# Fitting a minibinder to a putative quinol monooxygenase

The target, a putative quinol monooxygenase from Actinomycetes: MESPIVVVATIVPKKAAWDEVVSILNATQADVHSNESGCELYALHTDDECLVMVEKWTGRAELDQHFAAPPFNALGGLLEGKLAAEIEIKELRPVPAGSPTQGQL

The starting minibinder, 91 residues long: NRLNVEELRTLLRGIAENARDQHRRVLGFDPEAERVFDEVERDGSRASAERLLRLIDAIENGGRIPPNASLFRYQLGILRRVAREFIAALQ

A model of the two together, with the target as the first chain:
């Protein structure tokens, strides 16, 4: 059985575009939640300076299918001109420890 | 999840279609690039995947990807990996 994959994507909107970027990402979340069964988590976070999407996918194939899907393809165009920095994407595998609910996503 | 050859071919086509759209947006229309993407969609063959890998190399080595195109760079990395997996599965 393939290991789950966690993705952490950091997105820094331009100040004037903050609400619009949040709205775009919320729409993407809705599409992913509804249509991509391999998605176990697709959750937006913030420290009020940047936005962070924290994601969990059942496996490599499901994450790859996300990158073949229309919601992801549309993001580049929707976000064009609205960001203050390059999007940073980090792909991770769990290193499980302790409780299954506390020691991994 | 292990994908069979036909599943990898379908995945390759989908990821490549998204990469073509991003290429057009980021780098503009390029007839040579379009031909390579068309061959992947049309043929989905070992040869078309090999040409796609050479196109990705040319794009990345050409130094023309703007700094604000991080999603495109990420897509190219995924496309490269899936193309390699597809080619390996044909052997």
């Amino acid at each position: 059985m393939e290991s789950p994959i966690v993705v952490v994507a950091t997105i820094v909107p331009k100040k004037a575009a903050w609400d619009e970027v949040v709205s775009i990402l919320n729409a993407t979340q809705a599409d992913v939640h509804s249509n991509e069964s391999g998605c176990e988590l697709y959750a937006l976070h913030t420290d009020d300076e940047c936005l962070v999407m924290v994601e969990k996918w059942t496996g490599r194939a499901e994450l790859d299918q996300h990158f073949a899907a229309p919601p992801f393809n549309a993001l580049g165009g929707l976000l064009e001109g609205k960001l203050a920095a390059e999007i940073e994407i980090k792909e991770l595998r769990p290193v499980p420890a302790g409780s299954p609910t506390q020691g991994q996503l | 999840n292990r994908l069979n050859v036909e599943e990898l071919r379908t995945l390759l086509r989908g990821i490549a279609e998204n990469a073509r759209d991003q290429h057009r947006r980021v780098l503009g229309f390029d007839p040579e690039a379009e031909r390579v993407f068309d061959e992947v969609e049309r043929d989905g063959s070992r040869a078309s995947a090999e040409r796609l890998l050479r196109l990705i190399d040319a794009i990345e080595n050409g130094g023309r990807i703007p700094p604000n195109a991080s999603l495109f760079r990420y897509q190219l990395g995924i496309l490269r990996r899936v193309a390699r997996e597809f080619i390996a599965a044909l052997q």

The target site combines a helical stretch, including Asp64, Phe67, Ala68, Phe72 and Asn73, with a loop and strand around Ile87 and Ile89. The binder meets it mainly through helices 1 and 4. All structures and changes in binding described here come from computation, not experiment. Each design is built from and compared with the working design, meaning the best so far.

## Helix 1 and the surface around target Ala68

The first design changes asparagine 18 to threonine, aspartate 21 to asparagine and glycine 62 to serine. Binder Asn18 hydrogen-bonds to the target backbone from Phe67 to Ala69, Asp21 bonds to target Asn73, and Gly62 has no steady contact. The modelled interaction is essentially unchanged, and the starting design stays. Thr18 bonds to the target's Phe67 backbone and Asn73 and touches its Phe72, while Asn21 disengages, so gains may offset losses.

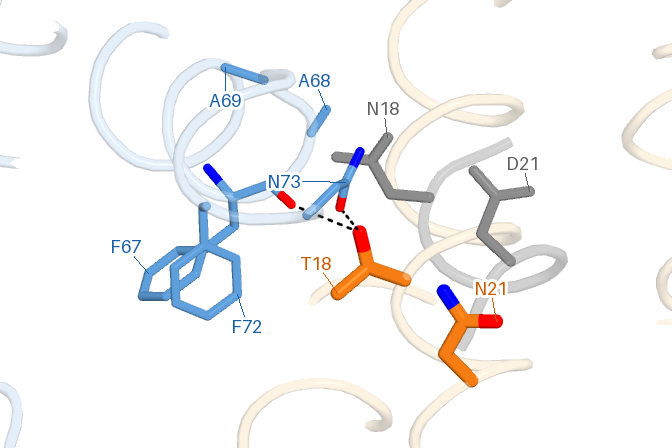
Asparagine 18 to threonine and aspartate 21 to asparagine, with old side chains gray, new ones orange, and target residues including Phe67 and Asn73 blue. Throughout, dashed lines are the polar contacts of just the one model drawn; the discussion ignores those that don't recur across predictions.

Next come glycine 14 to isoleucine, glutamine 75 to arginine and isoleucine 78 to lysine. The old residues respectively graze target Ala68, bond to the backbone of target Phe67 and rest against that phenylalanine. The modelled interaction gets much weaker. The binder shifts, Ile14 meets Ala68, Lys78 stays against Phe67, and Arg75 finds no partner. Positive charges probably suit this nonpolar patch poorly.

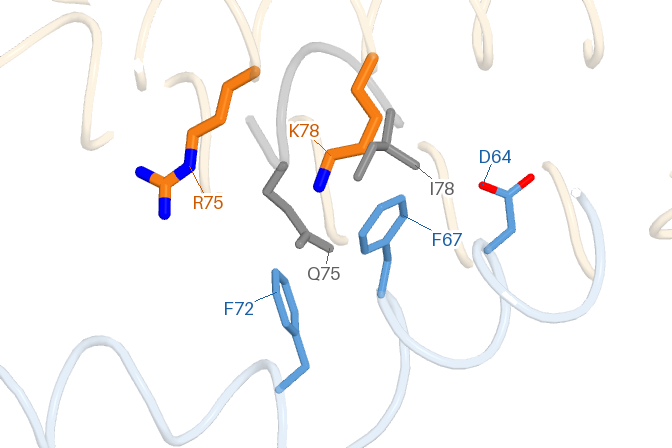
Isoleucine 78 to lysine and glutamine 75 to arginine, beside target Asp64, Phe67 and Phe72.

Another design combines glutamate 7 to glutamine, isoleucine 15 to methionine and aspartate 21 to asparagine. Glu7 has no steady contact, Ile15 touches target Ala68, and Asp21 bonds to target Asn73. The modelled interaction gets stronger, and all three substitutions enter the working design. Met15 reaches target Asp64, Phe67 and Ala68, while Gln7 and Asn21 engage nothing steadily. Methionine's flexible reach is a plausible cause, though it is not tested alone.

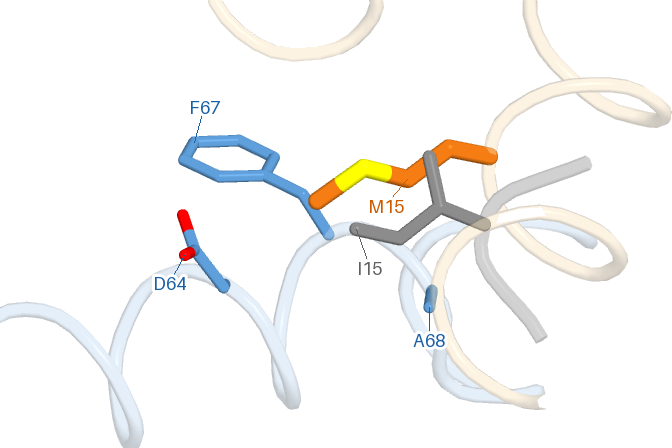
Isoleucine 15 to methionine, beside target Asp64, Phe67 and Ala68.

Phenylalanine 37 to tyrosine and glycine 62 to serine alter positions without steady target contacts. The modelled interaction stays about the same. Neither new residue engages the target, which probably explains the tolerance.

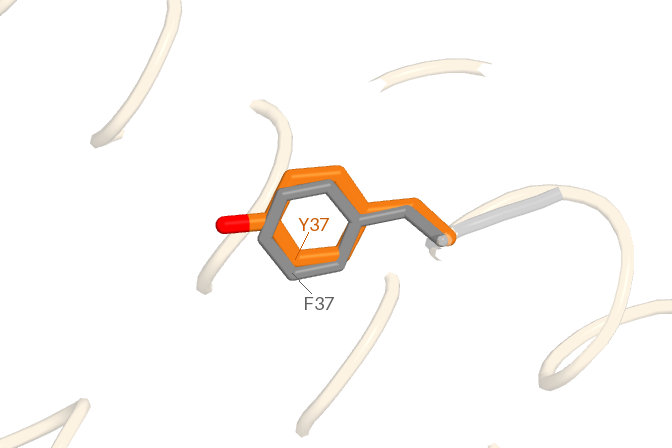
Phenylalanine 37 to tyrosine, with no target residue near enough to show.

## Helix 4 and the target's nonpolar patch

Arginine 25 to proline comes with tyrosine 74 to phenylalanine. Arg25 forms a salt bridge with target Glu86, while Tyr74 lies against target Phe67 and Ile89 and hydrogen-bonds to target Glu91. The result is a far weaker modelled interaction. Pro25 only grazes target Glu80, and Phe74 keeps nonpolar contacts but loses Glu91. Either lost polar link could matter, as could proline's tendency to disrupt helices.

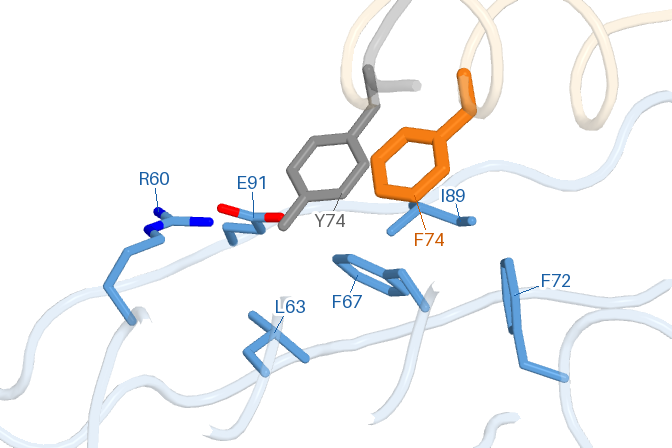
Tyrosine 74 to phenylalanine, near target Phe67, Phe72, Ile89 and Glu91.

Leucine 71 to aspartate and tyrosine 74 to isoleucine replace that same tyrosine and a leucine nestled against target Phe72, Ile87 and Ile89. The modelled interaction weakens sharply, and no reliable binding arrangement emerges. Burying a charge and removing an aromatic ring may both be costly.

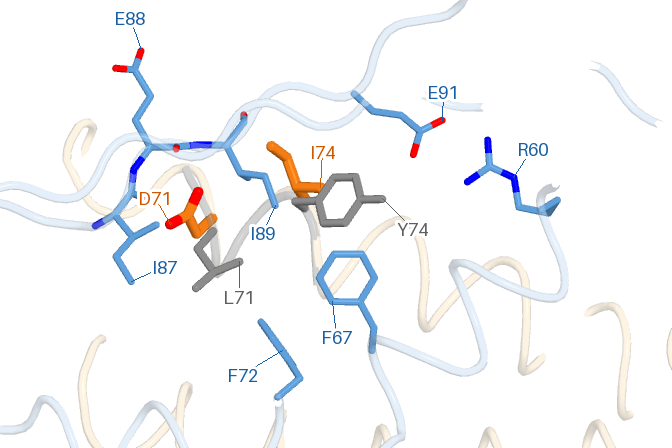
Leucine 71 to aspartate and tyrosine 74 to isoleucine, overlaid on the earlier pose near target Phe67, Phe72 and Ile89.

Now consider leucine 11 to lysine with glutamine 75 to leucine. Leu11 rests on target Asp64 and Gln65, and Gln75 now only brushes target Phe72. The modelled interaction gets much weaker. Leu75 meets target Phe67 and Phe72, but Lys11 keeps only Asp64, and binder Leu3 leaves target Ala61. Looser packing near the binder's amino terminus may be responsible.

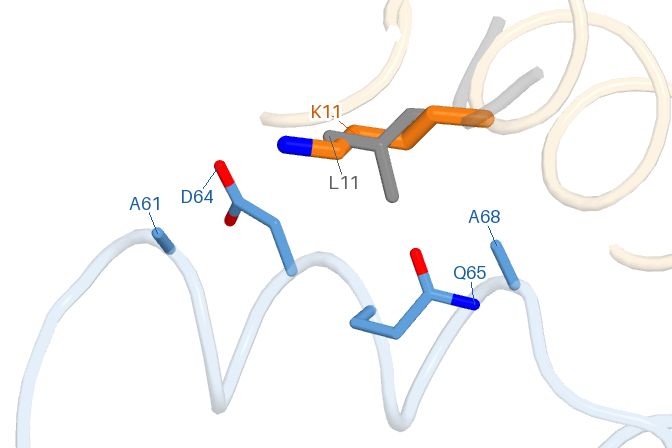
Leucine 11 to lysine, near target Ala61, Asp64 and Gln65.

Leucine 71 to isoleucine is paired with valine 82 to phenylalanine. Leu71 sits against target Phe72, Ile87 and Ile89, while Val82 hardly reaches target Asp64. A large weakening of the modelled interaction follows. The binder moves, Ile71 trades Phe72 and Ile89 for target Leu75, Gly76 and Leu79, and Phe82 presses on Asp64. Either altered branching or added bulk could displace it.

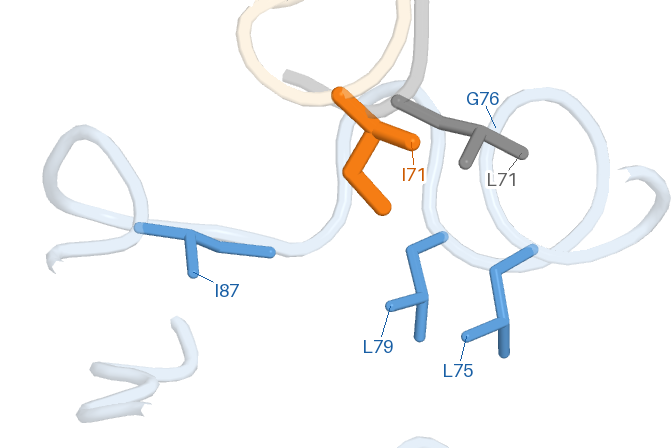
Leucine 71 to isoleucine near target Leu75, Gly76, Leu79 and Ile87, with the old binder overlaid on the new pose.

## The flanks at target Gln65 and Ile87

The next design carries leucine 11 to phenylalanine and leucine 71 to methionine. The first leucine touches target Asp64 and Gln65, the second target Phe72, Ile87 and Ile89. The modelled interaction becomes far weaker. Both replacements keep those partners, with Phe11 adding target Ala68 and Met71 a backbone hydrogen bond to Ile87. The contacts do not explain the loss.

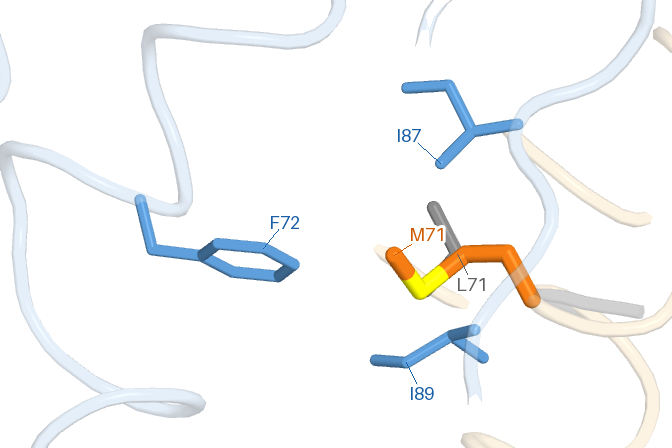
Leucine 71 to methionine, beside target Phe72, Ile87 and Ile89.

Leucine 3 to phenylalanine accompanies arginine 81 to proline. Leu3 touches target Ala61, and Arg81 forms a salt bridge with target Asp64 despite lying near target Arg60. The modelled interaction gets weaker. Phe3 adds target Gln65, but Pro81 disengages, so the lost bridge or a strained helix is a likely cause.

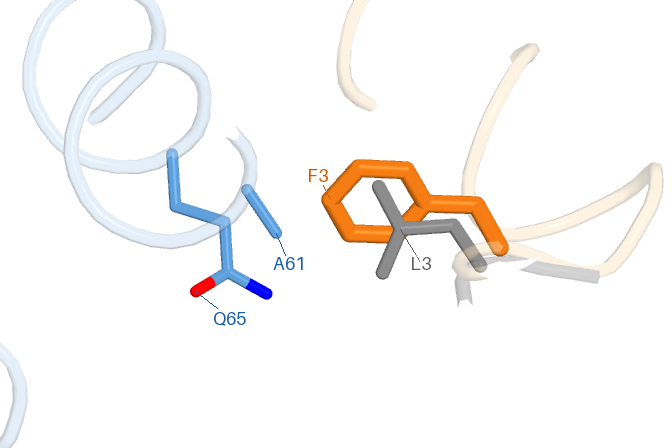
Leucine 3 to phenylalanine, beside target Ala61 and Gln65.

Leucine 11 to tyrosine and leucine 71 to methionine revisit the leucines on target Gln65 and Ile87. Here the modelled interaction is much weaker. Tyr11 adds target Ala68, and Met71 keeps leucine's partners. Contacts again offer no explanation, and either the ring or the methionine could fit poorly.

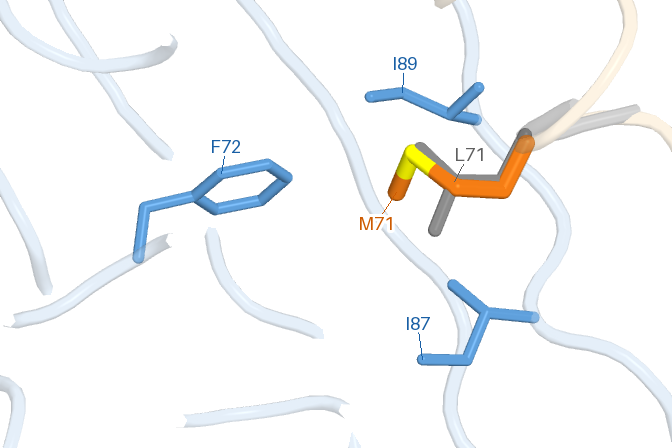
Leucine 71 to methionine, with target Phe72, Ile87 and Ile89.

## The centre around target Phe67 and Asn73

Glycine 14 to phenylalanine, asparagine 18 to alanine and isoleucine 78 to valine come together. Gly14 skims target Ala68 and Asn73, Asn18 now touches target Phe72 and Asn73, and Ile78 covers target Phe67. The modelled interaction weakens. In a shifted pose, Phe14 meets target Gln65 and Ala68, Ala18 touches only Ala68, and Val78 meets target Asp64 and Phe67. The new ring may push helix 1 aside.

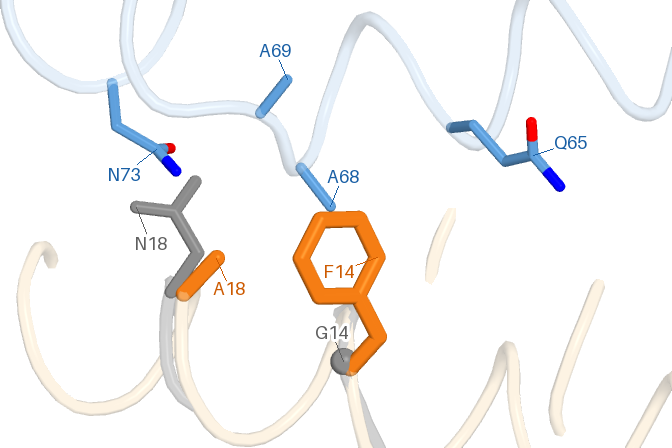
Asparagine 18 to alanine and glycine 14 to phenylalanine near target Gln65, Ala68 and Asn73, with the old binder overlaid on the new pose.

Another design pairs asparagine 18 to threonine with glutamate 41 to methionine. Asn18 lies against target Phe72 and Asn73, whereas Glu41 has no steady contact. This gives a weaker modelled interaction. Thr18 keeps Phe72 and bonds to the target's Phe67 backbone and Asn73, and Met41 stays unengaged, so the contacts leave the decline unexplained.

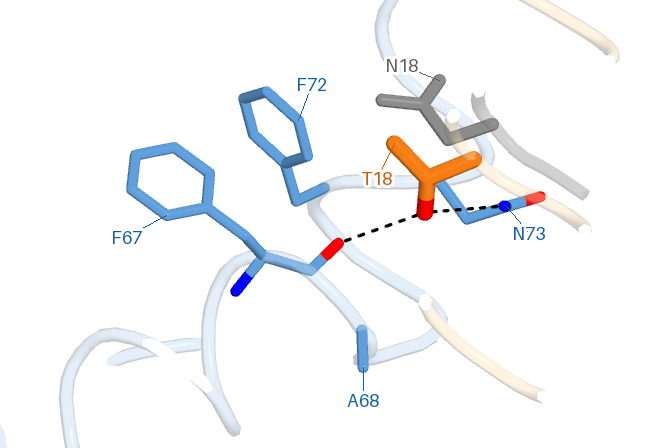
Asparagine 18 to threonine, beside target Phe67, Phe72 and Asn73.

Leucine 11 to phenylalanine, glycine 14 to valine and arginine 81 to tyrosine follow. The old residues respectively rest on target Asp64 and Gln65, skim target Ala68 and Asn73, and pair with the charge of Asp64. The modelled interaction gets far weaker, and the binder cannot be placed with confidence. Crowding and the missing salt bridge are both plausible causes.

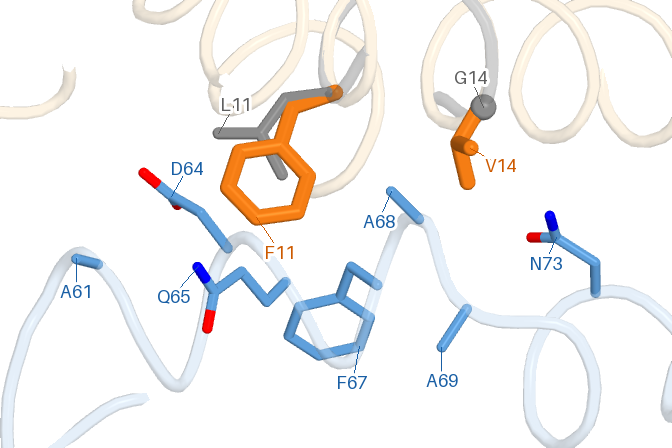
Leucine 11 to phenylalanine and glycine 14 to valine, overlaid on the earlier pose near target Asp64, Gln65 and Ala68.

Methionine 15 to tryptophan joins leucine 71 to isoleucine. Met15 spans target Asp64, Phe67 and Ala68, and Leu71 meets target Phe72, Ile87 and Ile89. The modelled interaction weakens greatly, leaving no dependable pose. A bulky ring and a differently branched chain may spoil the fit of both helices.

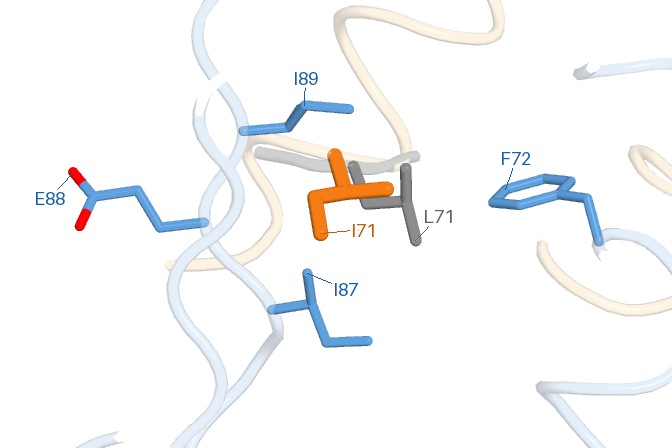
Leucine 71 to isoleucine, overlaid on the earlier pose near target Phe72, Ile87 and Ile89.

Next, asparagine 18 to threonine is combined with glutamine 75 to leucine. Asn18 touches target Phe72 and Asn73, while Gln75 just brushes Phe72. The modelled interaction gets stronger, and both substitutions join the working design. Thr18 bonds to the target's Phe67 backbone and Asn73, and binder Leu75 covers target Phe67 and Phe72. Each has appeared in a weaker design with other partners, so the benefit may depend on combining these bonds with nonpolar packing while retaining Leu11.

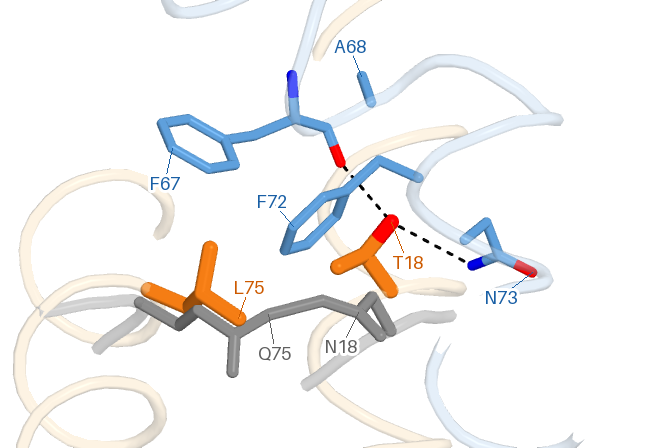
Asparagine 18 to threonine and glutamine 75 to leucine, beside target Phe67, Phe72 and Asn73.

A further design changes glutamate 17 to aspartate, leucine 71 to phenylalanine and leucine 75 to glutamine. Glu17 touches target Asn73, Leu71 fills its usual patch with a backbone bond to target Ile87, and binder Leu75 covers target Phe67 and Phe72. The modelled interaction becomes much weaker. Asp17 disengages, Phe71 loses the backbone bond, Gln75 keeps only Phe72, and binder Thr18 loses its bond to Phe67. Several losses probably add up.

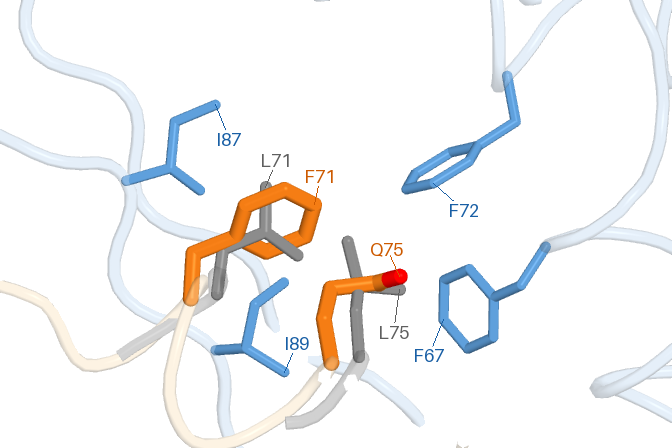
Leucine 71 to phenylalanine and leucine 75 to glutamine, near target Phe67, Phe72, Ile87 and Ile89.

## The whole interface

The best design carries Gln7, Met15, Thr18, Asn21 and Leu75, and its modelled interaction is much stronger than the starting design's, with a confidently predicted interface.

Its sequence: NRLNVEQLRTLLRGMAETARNQHRRVLGFDPEAERVFDEVERDGSRASAERLLRLIDAIENGGRIPPNASLFRYLLGILRRVAREFIAALQ

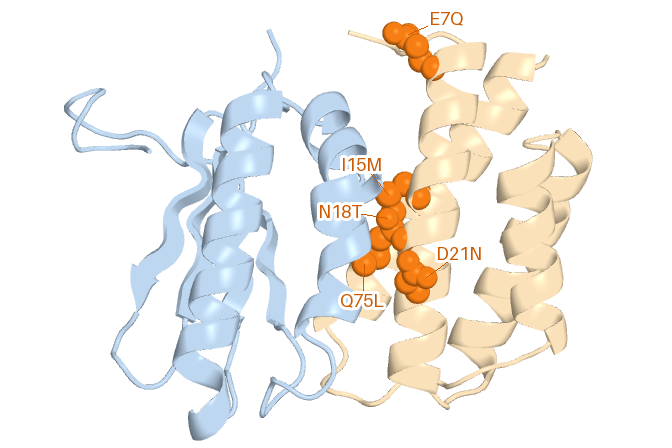
The final complex, with the target pale blue, the binder pale orange and side chains that differ from the start as orange spheres.

The predictions favor well-fitted nonpolar packing over target Phe67, Phe72, Ile87 and Ile89, supplied by binder Met15, Leu71, Leu75, Ile78 and the ring of Tyr74. Binder Leu3 and Leu11 cover the flank at target Ala61, Asp64 and Gln65. Polar links surround this core: binder Thr18 bonds to the Phe67 backbone and, with Asn21, to target Asn73, while Tyr74 bonds to target Glu91. Binder Arg25 and Arg81 pair with target Glu80 and Asp64, respectively.

The predictions disfavor new charges on the nonpolar patch, prolines in the contacting helices, bulk at binder Gly14 and every tested replacement of Leu11 or Leu71. Because these substitutions always come in groups, each warning is an inference. The target appears to reward side chains of matching shape more than ones that are simply larger.